# Changes to an antibody Fv against a 10 kDa chaperonin

The target was the 10 kDa chaperonin of a Phycisphaerae bacterium: MTSSRSSVKSIEVVEPLGDRVLVRKDEDRKVTKVGIHLPDKMEIPTLTGRIVAISAQVENDVDYPIQQYDKVLFNPKRSIPVDFEGDNRLFVIPVEDVVAVFRKED

The starting Fv, numbered sequentially along each chain: VH: QVQLVQSGAEVKKPGASVKVSCKASGYTSTDDEISWVRQAPGQGLEWMGWIFFNAPVASYNQKLQGRVTMTTDTSTSTAYMELRSLRSDDTAVYYCARGLEPDFSSAGYWGQGTLVTVSS VL: DIVMTQSPDSLAVSLGERATINCKSSQSLNERSSAVNRTTWYQQKPGQPPKLLIYWNSKRASGVPDRFSGSGSGTDFTLTISSLQAEDVAVYYCQSSFRTKRTFGQGTKLEIK

The two are predicted to dock like this:
Amino acid sequence: MTSSRSSVKSIEVVEPLGDRVLVRKDEDRKVTKVGIHLPDKMEIPTLTGRIVAISAQVENDVDYPIQQYDKVLFNPKRSIPVDFEGDNRLFVIPVEDVVAVFRKED
Amino acid sequence: QVQLVQSGAEVKKPGASVKVSCKASGYTSTDDEISWVRQAPGQGLEWMGWIFFNAPVASYNQKLQGRVTMTTDTSTSTAYMELRSLRSDDTAVYYCARGLEPDFSSAGYWGQGTLVTVSS
Amino acid sequence: DIVMTQSPDSLAVSLGERATINCKSSQSLNERSSAVNRTTWYQQKPGQPPKLLIYWNSKRASGVPDRFSGSGSGTDFTLTISSLQAEDVAVYYCQSSFRTKRTFGQGTKLEIK
């Protein structure tokens, strides 16, 4: 029996459980907010990202102040990284560690 | 120019399954939400679900739960939607659509649609 | 689950006149979340896929004429066409994006009077 050298894989779906959300962390920056380009070996670490998934428990709390794709500042102390095919930008975090939501003015 | 090209029309019997493909071309970013939306003849749009193309994150319309599965293949820039246990009221045009920054949930790019007809 | 209810189901407006289409959500889309109101408007002409007009309640998508504008907050949202053109004959849909769910309104058919 010959096996395929390459096959299409189904993507496993990650759903946070309990009082948790899934955040996709922003990439570290090479350019400061004022446009100064940093050397390649020096990056500004970010504690910001976007909510990409919300647990059923958090989603059912109609008073909780977050929504998918909200840009957030989060505390990484209790974050659990999701290792997905070498992409290290996904983290499951307790919703209480989402410490701020960036808002756009109407 | 970004284009989403869907697989061709299909005719199915009740109880069968259908799998519609959606291939992106002219596209250089995969940080996006891909949505599936269907439209029965003479009816409005119905959201079926979304899947994040480059991450294992998805959400489904609760009314279709248990019958729909969405997948992606990043190596070919292709998304798939499979609808199982087909019924005659699943006859519709099925669209894939993609949202990019700044509003991933608002689809700026749409496929041409795939007509799926379910009849005995 | 959010329900989006459009009104009217259809309307006829004279060329050059103002057309107004309303969309109401079953619960507030900006209460407690403080997030940008994620209401979207699409235009669909017969035999074509939908076309994005307005995102984030009021932002025009690229290539959309200035006569199209969106407004509203909370539960009440409005698409306005300030001076109707012949090519604006279409069905218009609102969509909510709330948490992980999306919901379309039932559509509003716009015709020339």

All structures and binding effects here were computed and would need confirming by experiment.

## Round 1: VH p.Ala55Leu + p.Gly99Asn, VL p.Ala35Thr + p.Val36Ile

VH Ala55, in CDR-H2, rested on the target's Leu90, and VL Val36 grazed its Lys104; the other two made no steady contact. The model returned improved binding, and this design became the incumbent.

VH Leu55 reached target Arg24, Phe84 and Leu90, and VH Asp103 gained a salt bridge to Arg50. The longer side chain may have buried more surface, though no change was tested alone.

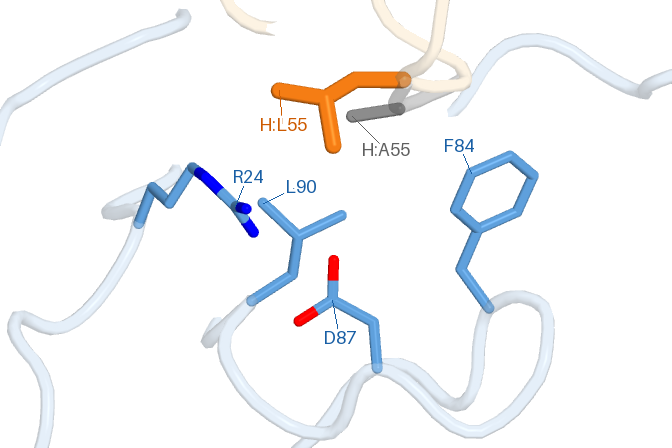
VH p.Ala55Leu, old side chain gray and new orange, with target Arg24, Phe84, Asp87 and Leu90 in blue. The close-ups each come from a single predicted structure, whose polar contacts are dashed; the discussion ignores those that don't recur across predictions.

## Round 2: VH p.Asp31Pro + p.Glu33Thr + p.Pro56Phe

In CDR-H1, VH Asp31 paired with target Arg24, and VH Glu33 hydrogen-bonded to Gln68 and Tyr69. VH Pro56 lay against Ile11, Val14, Phe84 and Leu90, bonding backbone to backbone with Val14.

Grafting these changes onto the incumbent greatly loosened its predicted grip. No reliable pose emerged, perhaps because three anchors were altered together.

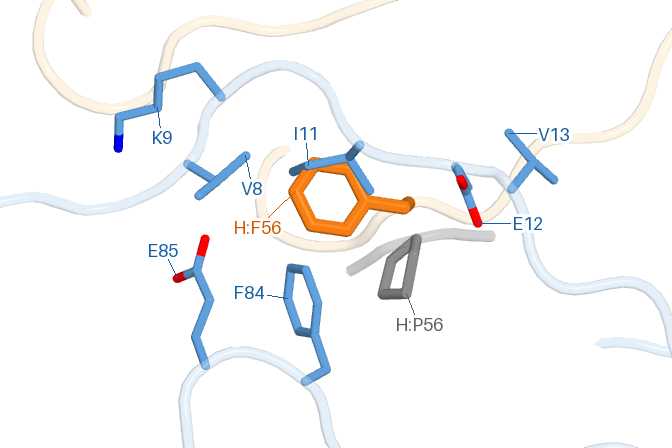
VH p.Pro56Phe, overlaid on the earlier pose, near target Ile11, Val13 and Phe84.

## Round 3: VH p.Glu33Asp + p.Pro56Leu + p.Asp103Ser, VL p.Ser34Arg

VH Glu33 held target Gln68 and Tyr69, VH Pro56 the hydrophobic patch, and VH Asp103 both Arg50 and Tyr69. VL Ser34 had no steady partner.

The set seemed to hurt modelled binding badly. The Fv could not be placed with confidence; losing the Arg50 salt bridge was one plausible cost.

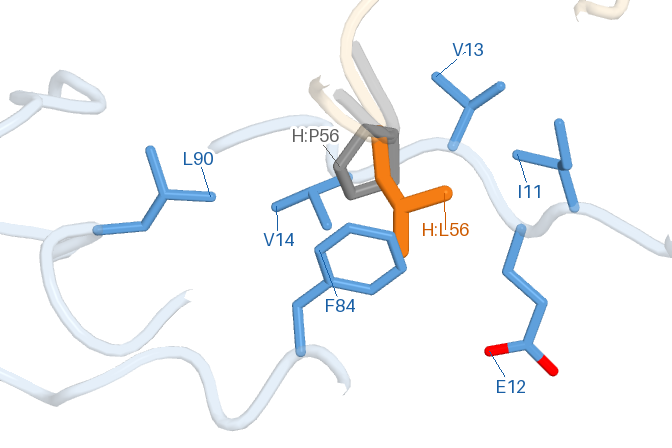
VH p.Pro56Leu beside target Val14, Phe84 and Leu90.

## Round 4: VL p.Arg99Ser + p.Thr100Ile

Both CDR-L3 residues leaned on target Ile54 and Glu59. VL Arg99 also bonded to the backbone of Asp61, Tyr64 and Ile66, and VL Thr100 bonded twice to Glu59.

Predicted binding deteriorated against the incumbent. The pose shifted, leaving each new residue only a hydrogen bond to Glu59. Serine was probably too short to reach the target loop's backbone, and isoleucine lacked threonine's hydroxyl.

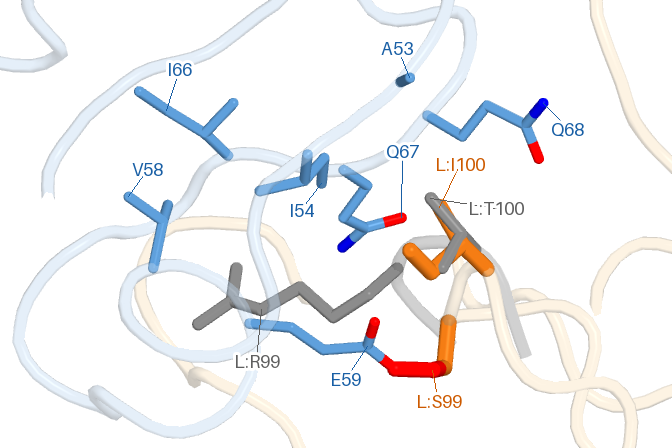
VL p.Arg99Ser + p.Thr100Ile with target Ile54, Glu59 and Ile66.

## Round 5: VH p.Pro56Asn, VL p.Ser33Asp + p.Arg38Val + p.Arg99His

VH Pro56 covered the target's hydrophobic patch and VL Arg99 held its Asp61–Ile66 loop. VL Arg38 brushed Gln67, while VL Ser33 had no regular contact.

The model reported severely impaired binding and gave no dependable pose. Asparagine may have suited the patch poorly, and histidine lacked arginine's reach and steady charge.

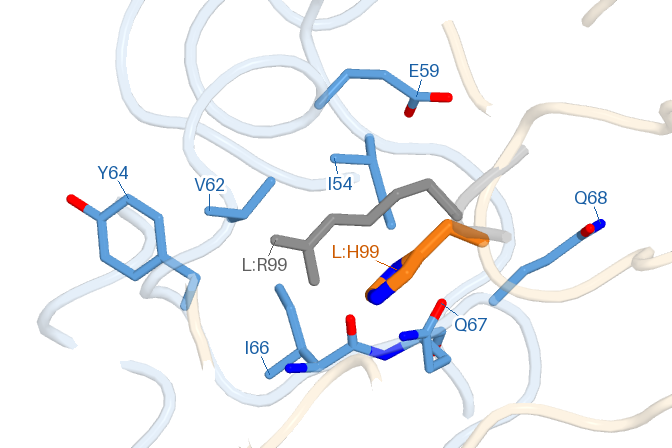
VL p.Arg99His, placed on the earlier pose, near target Glu59, Tyr64 and Ile66.

## Round 6: VH p.Phe52Ser + p.Pro56Leu + p.Asn99Val

VH Phe52 pressed against target Val52 and Tyr69, VH Pro56 sat on the patch, and VH Asn99 skimmed Tyr69.

With these changes grafted on, the computed grip slackened sharply. No credible pose remained to inspect, but serine presumably gave up the aromatic packing.

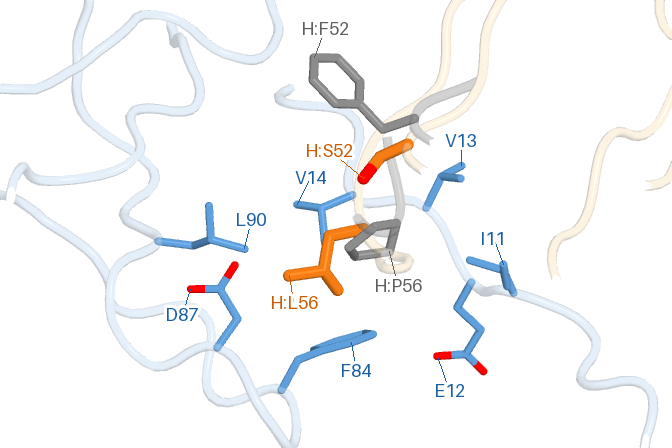
VH p.Phe52Ser + p.Pro56Leu with target Val14, Phe84 and Leu90.

## Round 7: VH p.Ala58Phe, VL p.Thr100Tyr

VH Ala58 touched target Val13, and VL Thr100 fitted against Ile54 and Glu59.

The pair appeared very damaging to predicted binding, and the docking became uncertain. Either aromatic ring may have crowded a site that had held a small residue.

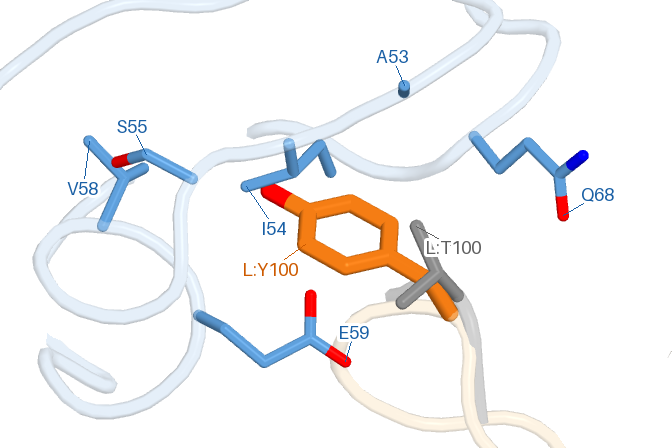
VL p.Thr100Tyr, superposed on the earlier pose, near target Ile54, Glu59 and Gln68.

## Round 8: VH p.Thr30Ala + p.Phe104Glu, VL p.Phe98Tyr

All three were peripheral: VH Thr30 had no steady contact, VH Phe104 grazed target Lys104, and VL Phe98 grazed Glu59 and Gln67.

Computed binding improved over the incumbent, and the changes were carried forward. VL Tyr98 settled on Gln67, while VH Ala30 and VH Glu104 only brushed Arg24 and Tyr69, respectively. New packing elsewhere, including VH Val57 on Ala53 and VL Trp56 on Lys104, suggested a closer overall fit.

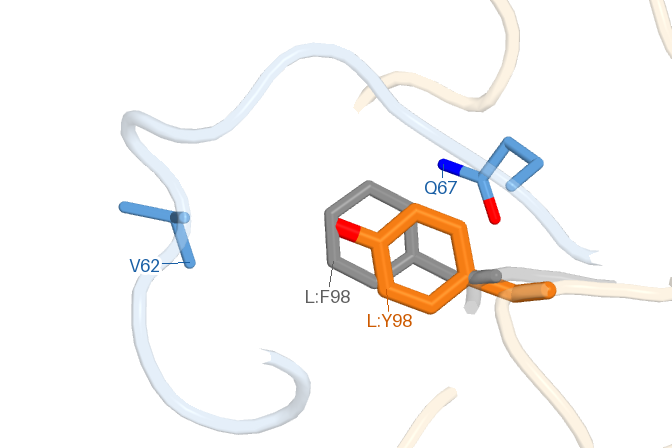
VL p.Phe98Tyr with target Val62 and Gln67.

## Round 9: VH p.Asp103Gly + p.Ser105Thr, VL p.Arg102Tyr

In CDR-H3, VH Asp103 bridged to target Arg50, and VH Ser105 just reached Tyr69. VL Arg102 hydrogen-bonded to Gln68.

The prediction was much weaker binding, without a trustworthy pose. Glycine could not have kept the salt bridge and may also have loosened the loop.

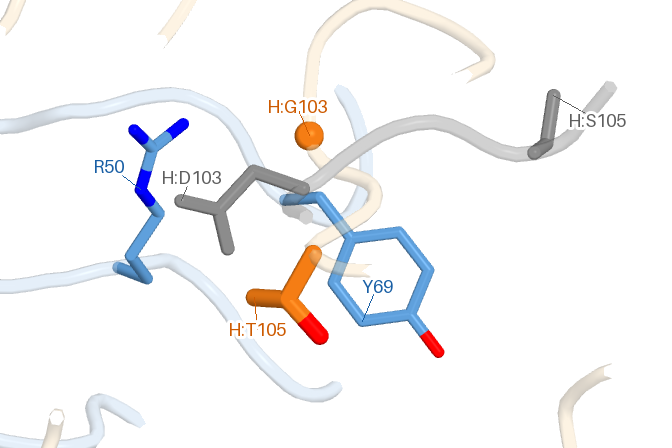
VH p.Asp103Gly + p.Ser105Thr with target Arg50 and Tyr69.

## Round 10: VH p.Pro56Arg, VL p.Ser33Thr + p.Ile36Val + p.Arg38Gly

VH Pro56 covered target Val14, Phe84 and Leu90. In CDR-L1, VL Arg38 bound Asp70 and the Gln68 backbone, VL Ile36 met Lys104, and VL Ser33 grazed Arg103.

Adding these changes loosened the modelled grip. VH Arg56 kept the Val14 backbone bond but packed only against Phe84, and VL Gly38 lost contact. VL Val36 on Tyr69 and several glancing contacts from VL Thr33 apparently did not compensate.

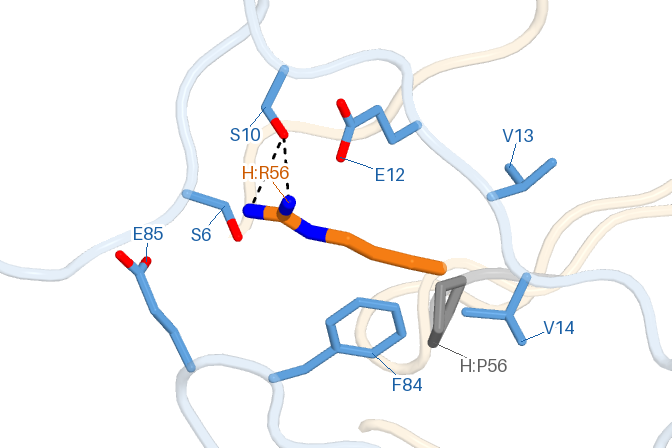
VH p.Pro56Arg with target Val14, Phe84 and Glu85.

## Round 11: VH p.Pro56Ala + p.Ser105Arg, VL p.Glu31Lys + p.Arg32Gly

Only VH Pro56 was firmly engaged. VH Ser105 brushed target Tyr69, VL Glu31 brushed Val62, and VL Arg32 skimmed Asp63 and Arg103.

This combination seemed to cost a great deal of predicted binding, and the pose was unresolved. Proline's ring may have been missed, though the charge changes could also have contributed.

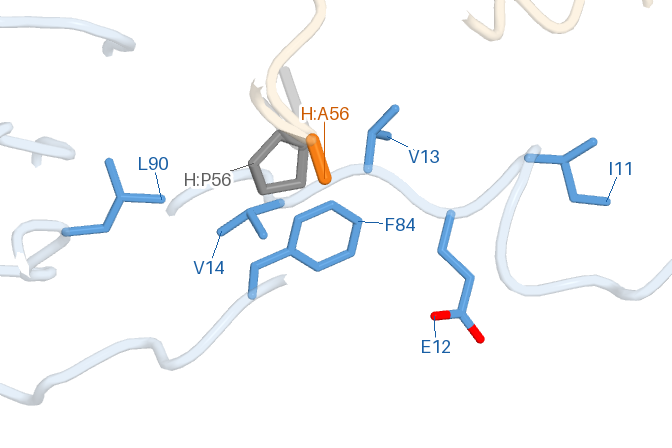
VH p.Pro56Ala with target Val14, Phe84 and Leu90.

## Round 12: VH p.Trp50Tyr + p.Pro56Met + p.Ala58Val

Within CDR-H2, VH Trp50 lay on target Gln68, VH Pro56 occupied the patch, and VH Ala58 grazed Val13.

Modelled binding fell below the incumbent's. VH Tyr50 bonded to Gln68, VH Val58 met Val13, and VH Met56 traded Leu90 for Glu12 and Val13. VH Asp103 left Tyr69, and VL Arg99 lost a bond to Glu59. These mixed contacts did not clearly explain the decline.

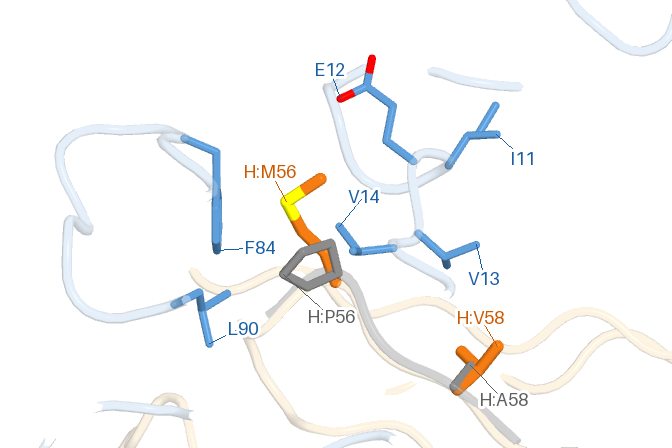
VH p.Pro56Met + p.Ala58Val with target Glu12, Val13, Val14 and Phe84.

## Round 13: VH p.Glu33Tyr, VL p.Arg99Lys

VH Glu33 hydrogen-bonded to target Tyr69, and VL Arg99 to the backbone of Glu59, Asp61, Tyr64 and Ile66.

The model showed heavily impaired binding. VL Lys99 retained a similar backbone network, whereas VH Tyr33 lost the Tyr69 bond and scarcely reached Gln68. That made the VH change the likelier cause.

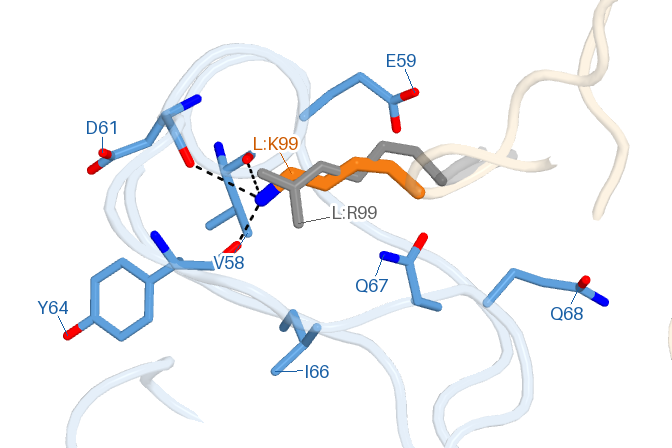
VL p.Arg99Lys with target Val58, Asp61 and Tyr64.

## Round 14: VL p.Ser34Gly + p.Arg38Leu + p.Lys101Glu

VL Arg38 held target Asp70 and Gln68; VL Ser34 lightly touched Lys104, as VL Lys101 did Glu59.

Grafted onto the incumbent, these changes drastically weakened its predicted grip and left no convincing pose. Leucine could not replace the salt bridge, and the new glutamate may have repelled Glu59.

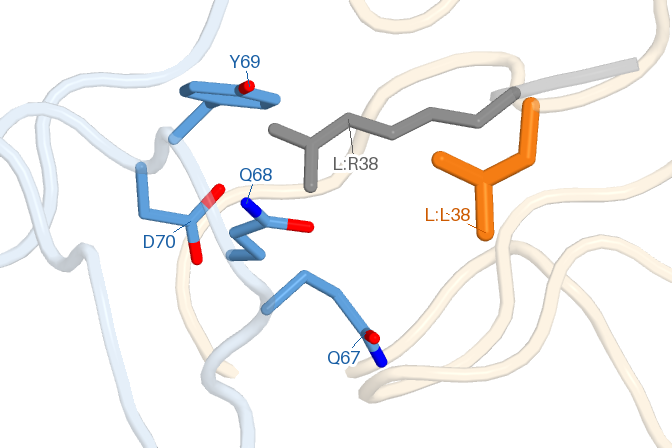
VL p.Arg38Leu, set on the earlier pose, near target Gln68 and Asp70.

## Round 15: VH p.Leu55His, VL p.Ser34Ile + p.Thr100Leu

VH Leu55 rested on target Arg24, VL Ser34 skimmed Lys104, and VL Thr100 hydrogen-bonded to Glu59.

The trio seemed to hurt computed binding greatly. VH His55 stayed on Arg24, VL Ile34 met Pro65 and Arg103, and VL Leu100 met Ala53, Ile54 and Gln68. Both VL Leu100 and VL Arg99 now lacked bonds to Glu59, which the added packing probably could not replace.

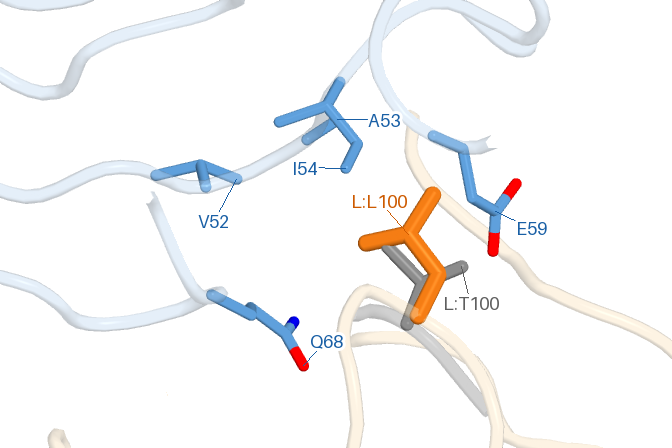
VL p.Thr100Leu with target Ala53, Ile54, Glu59 and Gln68.

## Round 16: VL p.Arg32Gly + p.Arg99Lys

VL Arg32 grazed target Asp63 and Arg103, while VL Arg99 held the target loop's backbone.

Predicted binding improved over the incumbent, and both changes were kept. VL Lys99 bonded to the backbone of Asp61, Tyr64 and Ile66, and VL Gly32 brushed Arg103. VL Ile36 gained Asp106 and VL Lys101 packed against Glu59, although VL Glu31 approached the like-charged Asp70. Glycine may have let CDR-L1 resettle. That lysine was tolerated here pointed further to VH p.Glu33Tyr as the trouble in round 13.

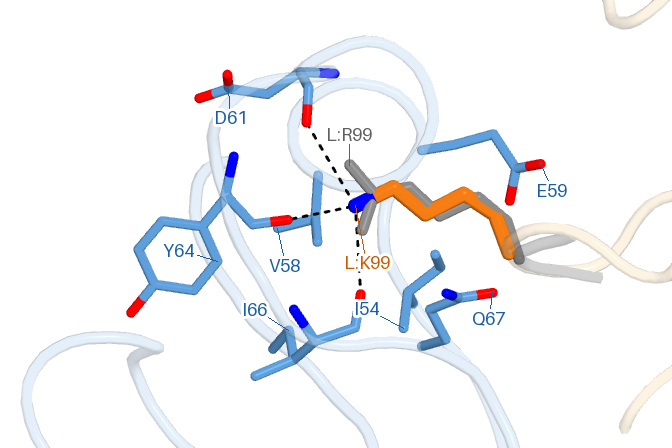
VL p.Arg99Lys with target Glu59, Asp61, Tyr64 and Ile66.

## The final design and what the target wanted

The best design combined rounds 1, 8 and 16 and was predicted to bind far better than the start: VH: QVQLVQSGAEVKKPGASVKVSCKASGYTSADDEISWVRQAPGQGLEWMGWIFFNLPVASYNQKLQGRVTMTTDTSTSTAYMELRSLRSDDTAVYYCARNLEPDESSAGYWGQGTLVTVSS VL: DIVMTQSPDSLAVSLGERATINCKSSQSLNEGSSTINRTTWYQQKPGQPPKLLIYWNSKRASGVPDRFSGSGSGTDFTLTISSLQAEDVAVYYCQSSYKTKRTFGQGTKLEIK

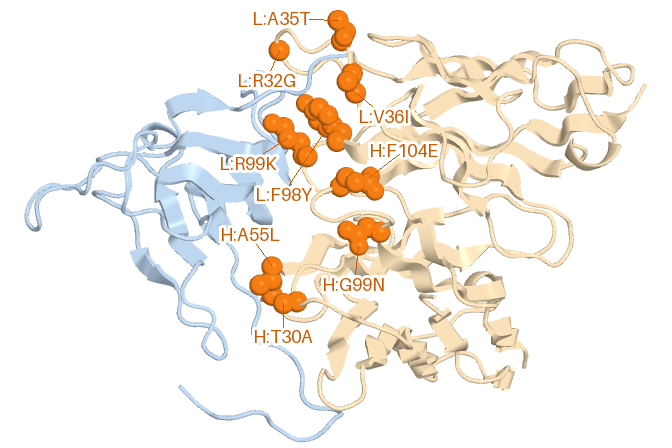
The final complex, target pale blue and binder pale orange, with side chains that differ from the start as orange spheres.

In VH, the predictions favored proline at 56 against target Val14, Phe84 and Leu90; every design replacing it fared worse, though always alongside other changes. They also favored acids at 31, 33 and 103 facing Arg24, Tyr69 and Arg50, with Trp50, Phe52 and Leu55 of VH supplying packing.

In VL, they favored a long cationic side chain at 99 for the target's Asp61–Ile66 backbone, threonine at 100 for Glu59, and arginines at 38 and 102 for Asp70 and Gln68.

They argued against bulk at VH 58 or VL 100 and against trading polar anchors for hydrophobic contact. The predicted gains came with changes that adjusted the rim and preserved the chemistry of those anchors.